Engineer: A glycine sits exposed on a helix at the centre of this site. The target is probable soluble cytochrome b562 2 from Yersinia pestis, and the binder is a nanobody, numbered sequentially rather than by an antibody scheme.

Target: ASVADDMETIAEHYGKVLKADSTAVIKQDLQAMRVAAVDAQKGIPTKLKSKVEDSPEMKDFRHGMDVLIGEIDGALALADQGKLDEAKQAAQDFKDTRNTYHKKYR

Starting binder: EVQLVESGGGLVQPGGSLTLSCAASGFTFSTYTMAWYRQAPGKKRELVAFIFASGRAFYMDSVKGRFTISRDNAKNSVYLQMNSLRAEDTAVYYCAALGLPYGGPSWGQGTLVTVSS

Here is the predicted structure of the unmutated complex.
Amino acid sequence: ASVADDMETIAEHYGKVLKADSTAVIKQDLQAMRVAAVDAQKGIPTKLKSKVEDSPEMKDFRHGMDVLIGEIDGALALADQGKLDEAKQAAQDFKDTRNTYHKKYR
Amino acid sequence: EVQLVESGGGLVQPGGSLTLSCAASGFTFSTYTMAWYRQAPGKKRELVAFIFASGRAFYMDSVKGRFTISRDNAKNSVYLQMNSLRAEDTAVYYCAALGLPYGGPSWGQGTLVTVSS
């Protein structure tokens, strides 16, 4: 999928994470976000099409996806322990990370 | 190259305390979520605590109230203060940066904590 498609997928599932009413549901949506972030990391954002693959901008984009994936993994670990409310609280912190990199490289 | 070096483990009596340290290099430490895991003999590695770049910390139920995770971005280091130690805390402790690419976190050698009379 394109980086743009993956970022839409992340945003869609993030909304569902914040509204989730069970650990099974929140885990499904967090996992979908993680898959999309990993896929996006392999692609080239539209804004960066003219850059070489190891450019500072491409490295920053991949770094941003790493940061987001790590935050998702933290929330997944909480959900795995049955901690729905804490997982949703941790997910609040993704908003800044996701918005930063989506705005920067959409 | 990502490197994570744990230290501070040792033998301690039940009810005692230890501080574990992890020195990190080869990545932009200050932006990553950092975590402590542990692996007891014959068991799978399990998450103990993690700390977001913001400093916000989360704990698994087995250690909540007894352990405190912290980070020092100037020293590229993450710490685990362990208080009120119990025999079931005996394990090799590893630090990790969550979200590092392809197939999971990079693991160091760990640092052994033994809680025994």
């Amino acid at each position: 999928a394109s980086v743009a498609d993956d970022m839409e997928t992340i945003a869609e599932h993030y909304g569902k994470v914040l509204k989730a009413d069970s650990t099974a549901v929140i885990k499904q949506d967090l996992q979908a976000m993680r898959v999309a972030a990993v896929d996006a990391q392999k692609g080239i954002p539209t804004k960066l099409k003219s850059k070489v693959e190891d450019s500072p901008e491409m490295k920053d984009f991949r770094h941003g996806m790493d940061v987001l994936i790590g935050e998702i993994d933290g929330a997944l670990a909480l959900a795995d322990q049955g901690k729905l409310d804490e997982a949703k609280q941790a997910a609040q912190d993704f908003k800044d990370t996701r918005n930063t990199y989506h705005k920067k490289y959409r | 190259e990502v490197q994570l070096v744990e230290s501070g483990g040792g033998l301690v009596q039940p009810g005692g305390s230890l501080t574990l340290s992890c020195a990190a290099s080869g990545f932009t430490f200050s932006t990553y979520t950092m975590a402590w895991y542990r692996q007891a003999p014959g068991k799978k590695r399990e998450l103990v605590a993690f700390i977001f770049a913001s400093g916000r910390a989360f704990y698994m139920d087995s250690v909540k109230g007894r352990f405190t995770i912290s980070r020092d971005n100037a020293k590229n280091s993450v710490y685990l203060q362990m208080n009120s130690l119990r025999a079931e805390d005996t394990a090799v402790y590893y630090c990790a940066a969550l979200g590092l690419p392809y197939g999971g976190p990079s693991w160091g050698q760990g640092t052994l904590v033994t809680v025994s009379s």

Analyst: Every structure and every gain or loss in binding here is computed, not measured. That glycine is target Gly70, and the binder's CDR3 initially rests on it through Leu98. CDR1 meets target His63 and Asp66, while three CDR2 phenylalanines cover the surface around target Gly74, Leu78 and Ala90.

Engineer: What does G99H in CDR3 do?

Analyst: The design is expected to be a stronger binder and becomes the incumbent. Gly99 only grazes the target, whereas histidine hydrogen-bonds to target Asp66 and lies against it, Ile69 and Gly70, apparently filling unused space.

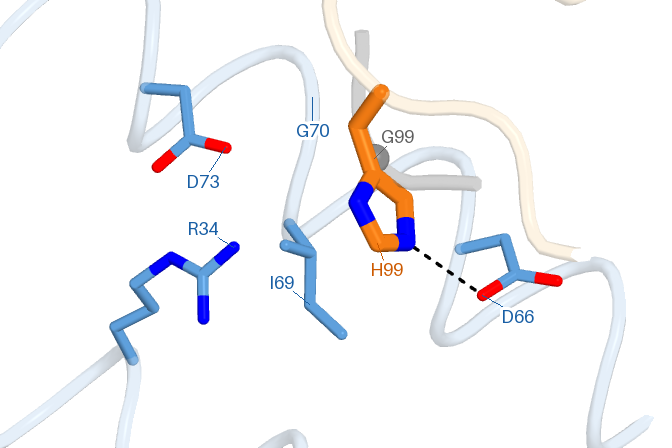
G99H, with the old residue gray, the new one orange, and target residues including Asp66, Ile69 and Gly70 blue. Each close-up shows one of several predicted models, with close polar atoms joined by dashes; a bond that most other predictions lack is treated as absent in the text.

Engineer: And F58T in CDR2?

Analyst: A weaker binder is expected, so Phe58 stays. Its ring spans target Leu78, Gln89 and Ala90, while the smaller threonine reaches only Leu78. CDR1 also loses hydrogen bonds to target His63.

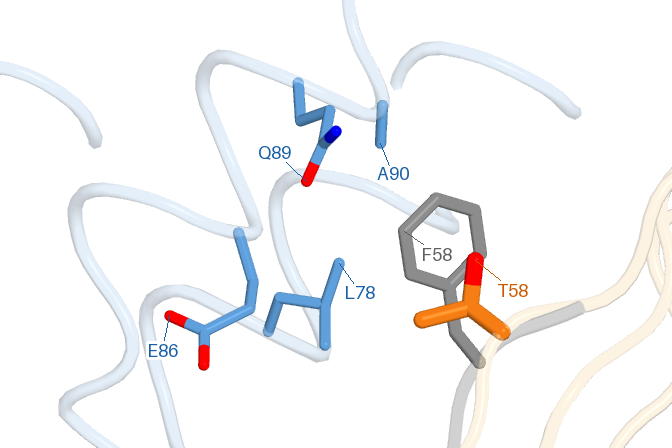
F58T beside target Leu78, Gln89 and Ala90.

Engineer: What about L98M, H99G and P101K, all in CDR3?

Analyst: Predicted binding is about unchanged, and the incumbent stands. His99's contacts largely vanish, and Met98 meets target Asp73 as leucine does. New hydrogen bonds to target Asp66, from binder Tyr32 and the Lys101 backbone, may compensate.

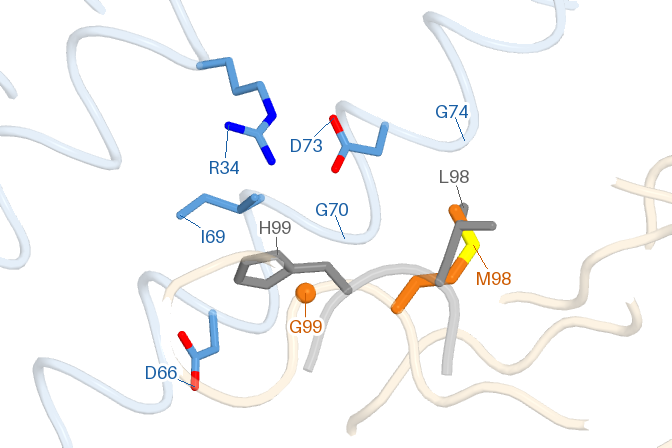
H99G and L98M near target Asp66, Gly70 and Asp73.

Engineer: Suppose H99G comes with F58N, P101H and P105L.

Analyst: That is expected to be a weaker binder and is dropped. Asn58, like threonine, keeps only target Leu78. Gly99 and His101 merely brush target Asp66, and position 105 makes no lasting contact either way. Thinner coverage of both patches is the likely cause.

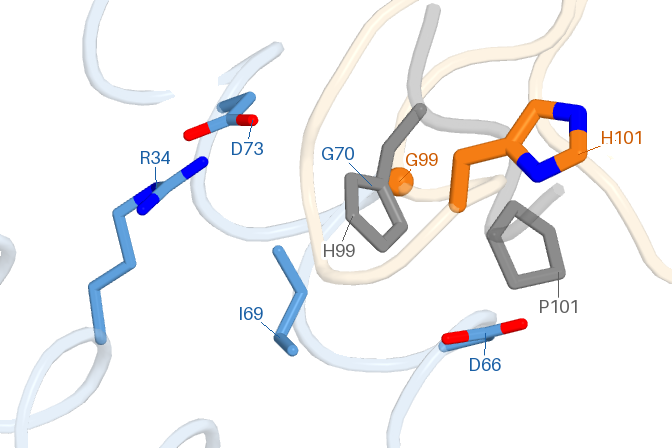
H99G and P101H near target Asp66, Ile69 and Gly70.

Engineer: How do F50Y, F52K and H99N fare?

Analyst: A much weaker binder is expected, so none is kept. They replace the rings lying on target Gly74 and Leu78, on Glu71, Ala90 and Asp93, and around Asp66. The new placement is too uncertain to show which loss matters.

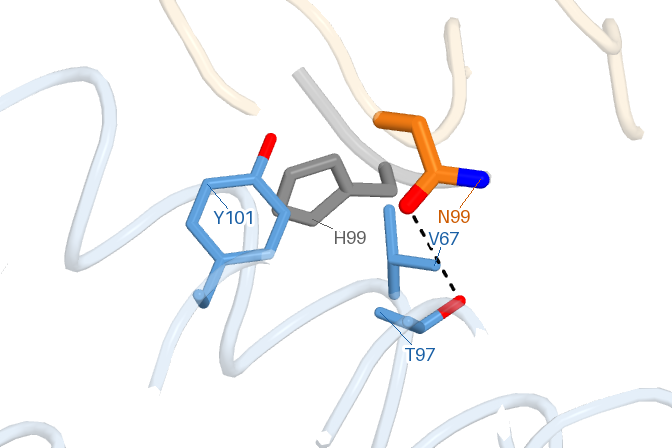
H99N near target Val67, Thr97 and Tyr101, with the old binder laid onto the new pose.

Engineer: What of Y32H in CDR1, with H99G, P101K and G103P?

Analyst: This design is expected to be a stronger binder, and all four replacements enter the incumbent. The nanobody shifts, and the backbones of Gly99 and Lys101 hydrogen-bond to target Asp73 and Arg34 respectively. His32 keeps target Asp66 but gives up His63, and binder Thr33 bonds to the backbone of target Gly70. Pro103 makes no steady contact, though it may shape the loop. The new seating seems to offset losing His99, but no single replacement can take the credit.

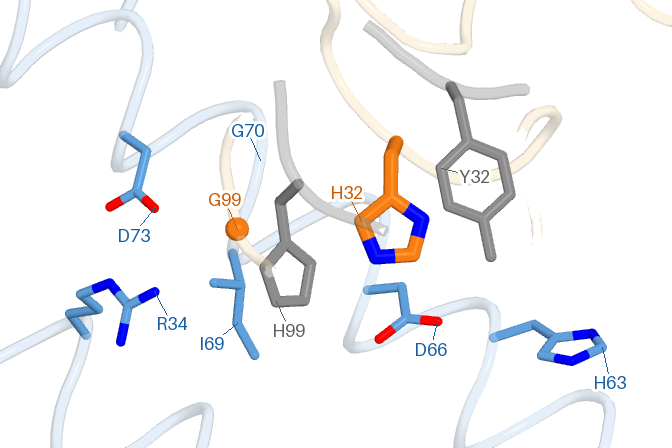
H99G and Y32H among target His63, Asp66, Gly70 and Asp73.

Engineer: From there, what about T28N, G99W and K101Y?

Analyst: It is expected to be a far weaker binder and is set aside. Asn28 meets target His63, and the new rings reach target Gln41 and Asp66. But the binder moves, losing those bonds to target Asp73, Arg34 and Gly70, which seem worth more than the added contacts.

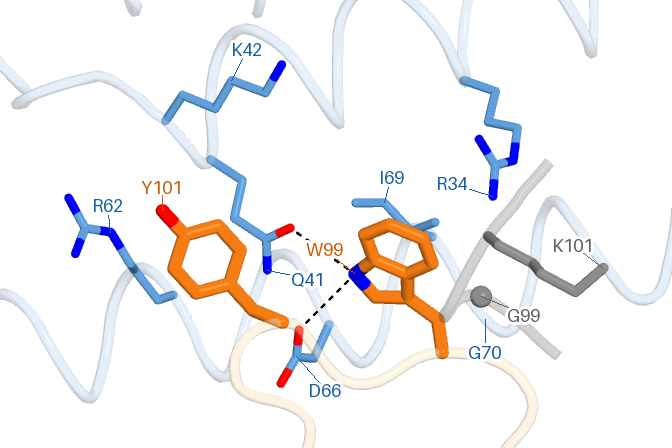
G99W and K101Y near target Arg34, Gln41, Arg62 and Asp66.

Engineer: And T33R alone, in CDR1?

Analyst: The prediction is a much weaker binder, so Thr33 remains. No reliable pose emerges. Target Gly70 has no side chain, letting threonine approach its backbone, and arginine probably cannot fit so close.

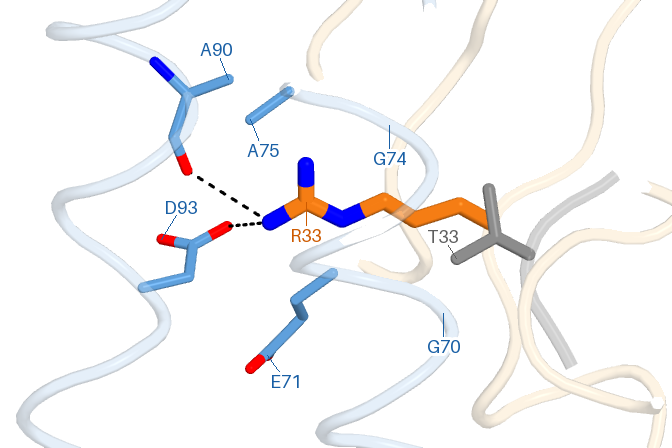
T33R beside target Gly70, Glu71 and Gly74.

Engineer: What follows from T28P, T31V and L100T?

Analyst: The design is expected to bind more weakly, and the incumbent holds. Valine cannot make Thr31's hydrogen bond to target Asp66, and positions 28 and 100 lose their faint contacts. Binder His32 and Lys101 also let go of target Asp66 and Arg34, suggesting disturbed loops.

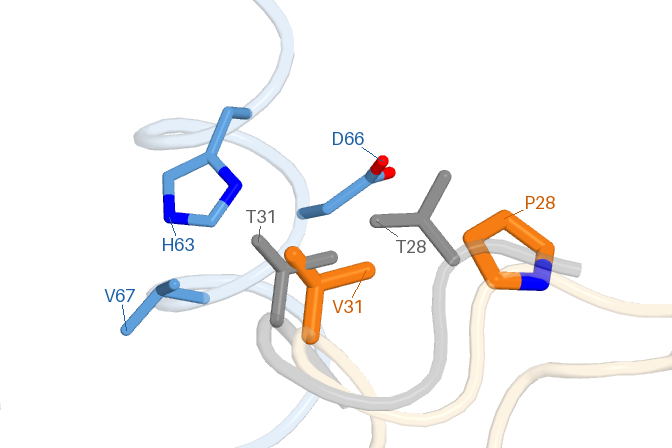
T31V and T28P near target His63, Asp66 and Val67.

Engineer: And T31V with L98M and L100F?

Analyst: Here a stronger binder is expected, and it becomes the incumbent. Val31 nestles against target His63, Asp66 and Val67, with a backbone-to-backbone hydrogen bond to Val67. Met98 extends its contact from target Asp73 to Gly74, while Phe100, like leucine, only skims target Arg34. Closer packing may explain the gain, but T31V also appears in the previous design, so its company matters.

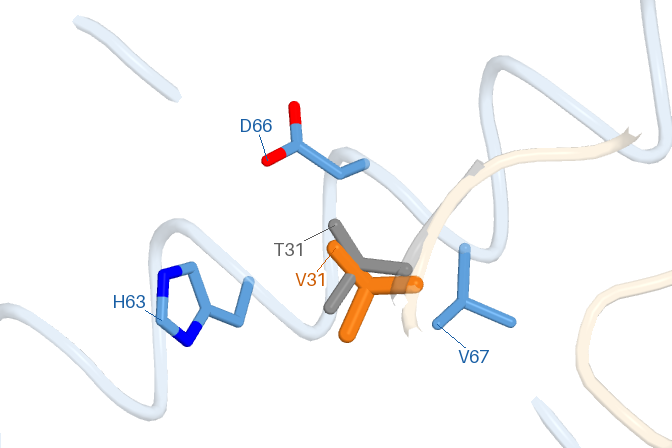
T31V against target His63, Asp66 and Val67.

Engineer: How about T28A, H32N, A53R and M98E?

Analyst: That design is expected to be a much weaker binder and goes no further. Glu98 puts a negative charge beside target Asp73, probably repelling it, and loses target Gly74. Asn32 leaves target Asp66, Ala28 has no steady contact, and Arg53 meets target Val67 as alanine does.

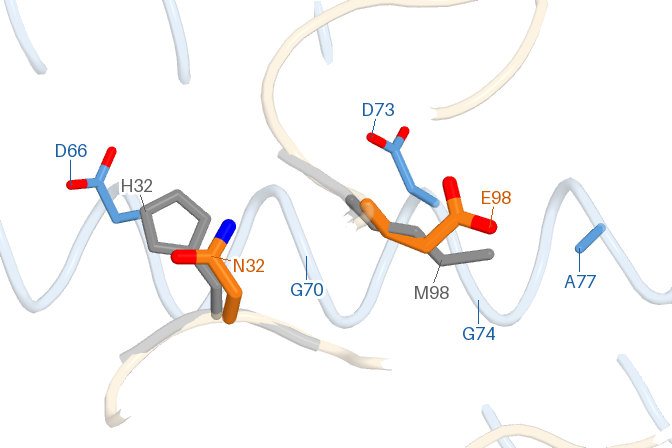
M98E and H32N near target Asp66, Asp73 and Gly74.

Engineer: What do T28Y, V31L, F52H and S54K give?

Analyst: Expected binding stays about level, so the incumbent remains. His52 keeps phenylalanine's contacts and adds a hydrogen bond to target Asp93, while Leu31 loses target Val67, and these may cancel. Tyr28 and Lys54 hardly reach the target.

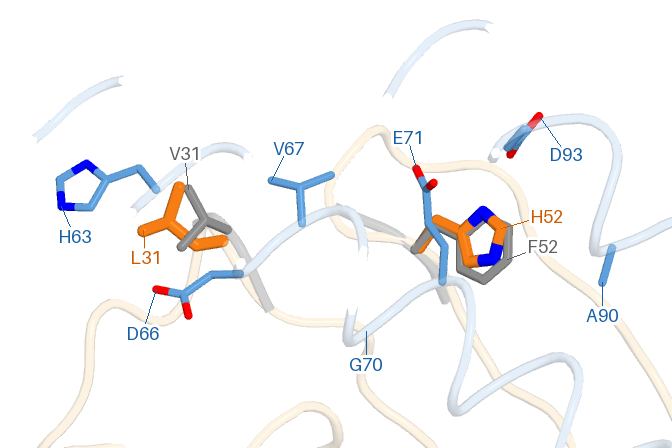
F52H and V31L near target Val67, Glu71 and Asp93.

Engineer: And V31T, F100L, K101P and Y102E?

Analyst: A far weaker binder is expected, and it is discarded. Glu102 loses tyrosine's hold on target Gln31, Arg34 and Leu76. Pro101, which has no backbone NH and restricts the loop, loses the bond to target Arg34. The binder shifts, taking Thr33 off target Gly70.

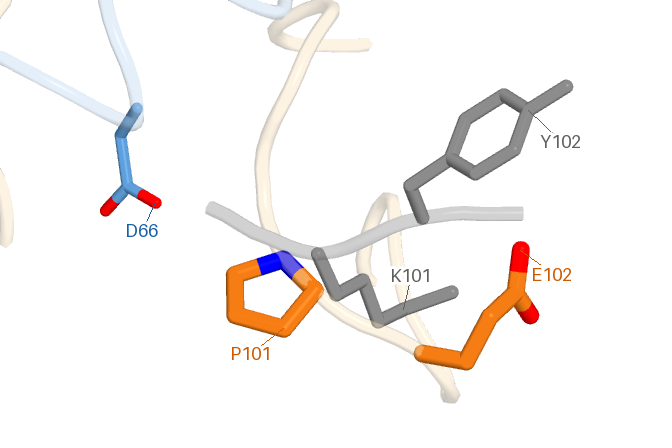
Y102E and K101P with target Asp66, the old binder laid onto the new pose.

Engineer: What about V31T, M98L, F100L and K101P?

Analyst: It too is expected to be a much weaker binder and is not kept. Even with Tyr102 present, the pose shifts and the bonds to target Arg34 and Gly70 disappear. Leu98 moves onto target Gly70, and Leu100 onto target Asp66. This design differs from the previous incumbent only by K101P, suggesting that proline there disrupts the seating.

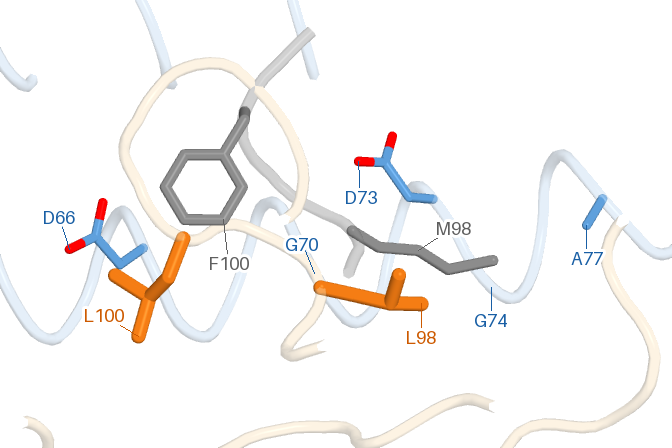
M98L and F100L near target Asp66, Gly70 and Asp73.

Engineer: Which design is best overall?

Analyst: The one carrying T31V, Y32H, L98M, L100F, P101K and G103P, which is expected to be a much stronger binder than the start and has a confidently modelled interface.

Its sequence: EVQLVESGGGLVQPGGSLTLSCAASGFTFSVHTMAWYRQAPGKKRELVAFIFASGRAFYMDSVKGRFTISRDNAKNSVYLQMNSLRAEDTAVYYCAAMGFKYPGPSWGQGTLVTVSS

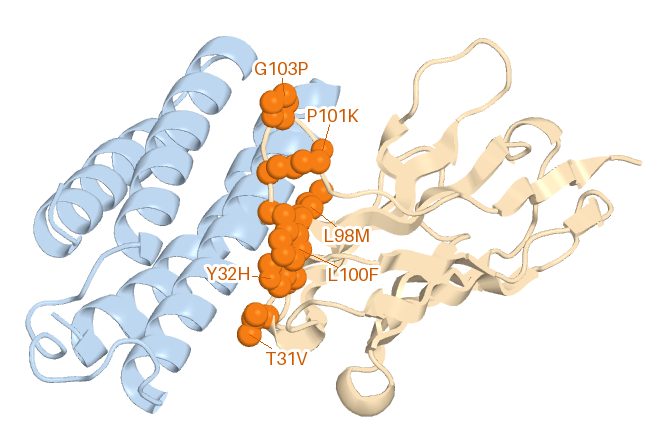
The final complex, with the target pale blue, the binder pale orange and side chains that differ from the start as orange spheres.

Engineer: What does this target want from a binder?

Analyst: The predictions favor compact CDR1 side chains, with Thr33 against target Gly70 and Val31 beside target Val67. In CDR2 they favor rings at 50, 52 and 58. The evidence is cleanest for Phe58, and histidine appears tolerable at 52.

In CDR3 they favor an uncharged residue such as Met98 by target Asp73, backbone bonds from Gly99 and Lys101 to target Asp73 and Arg34, and Tyr102 over target Gln31, Arg34 and Leu76. For this pose they discourage bulk at 33 or 99, small polar residues at 58, acids at 98 or 102, and proline at 101, though most of these lessons come from combined replacements.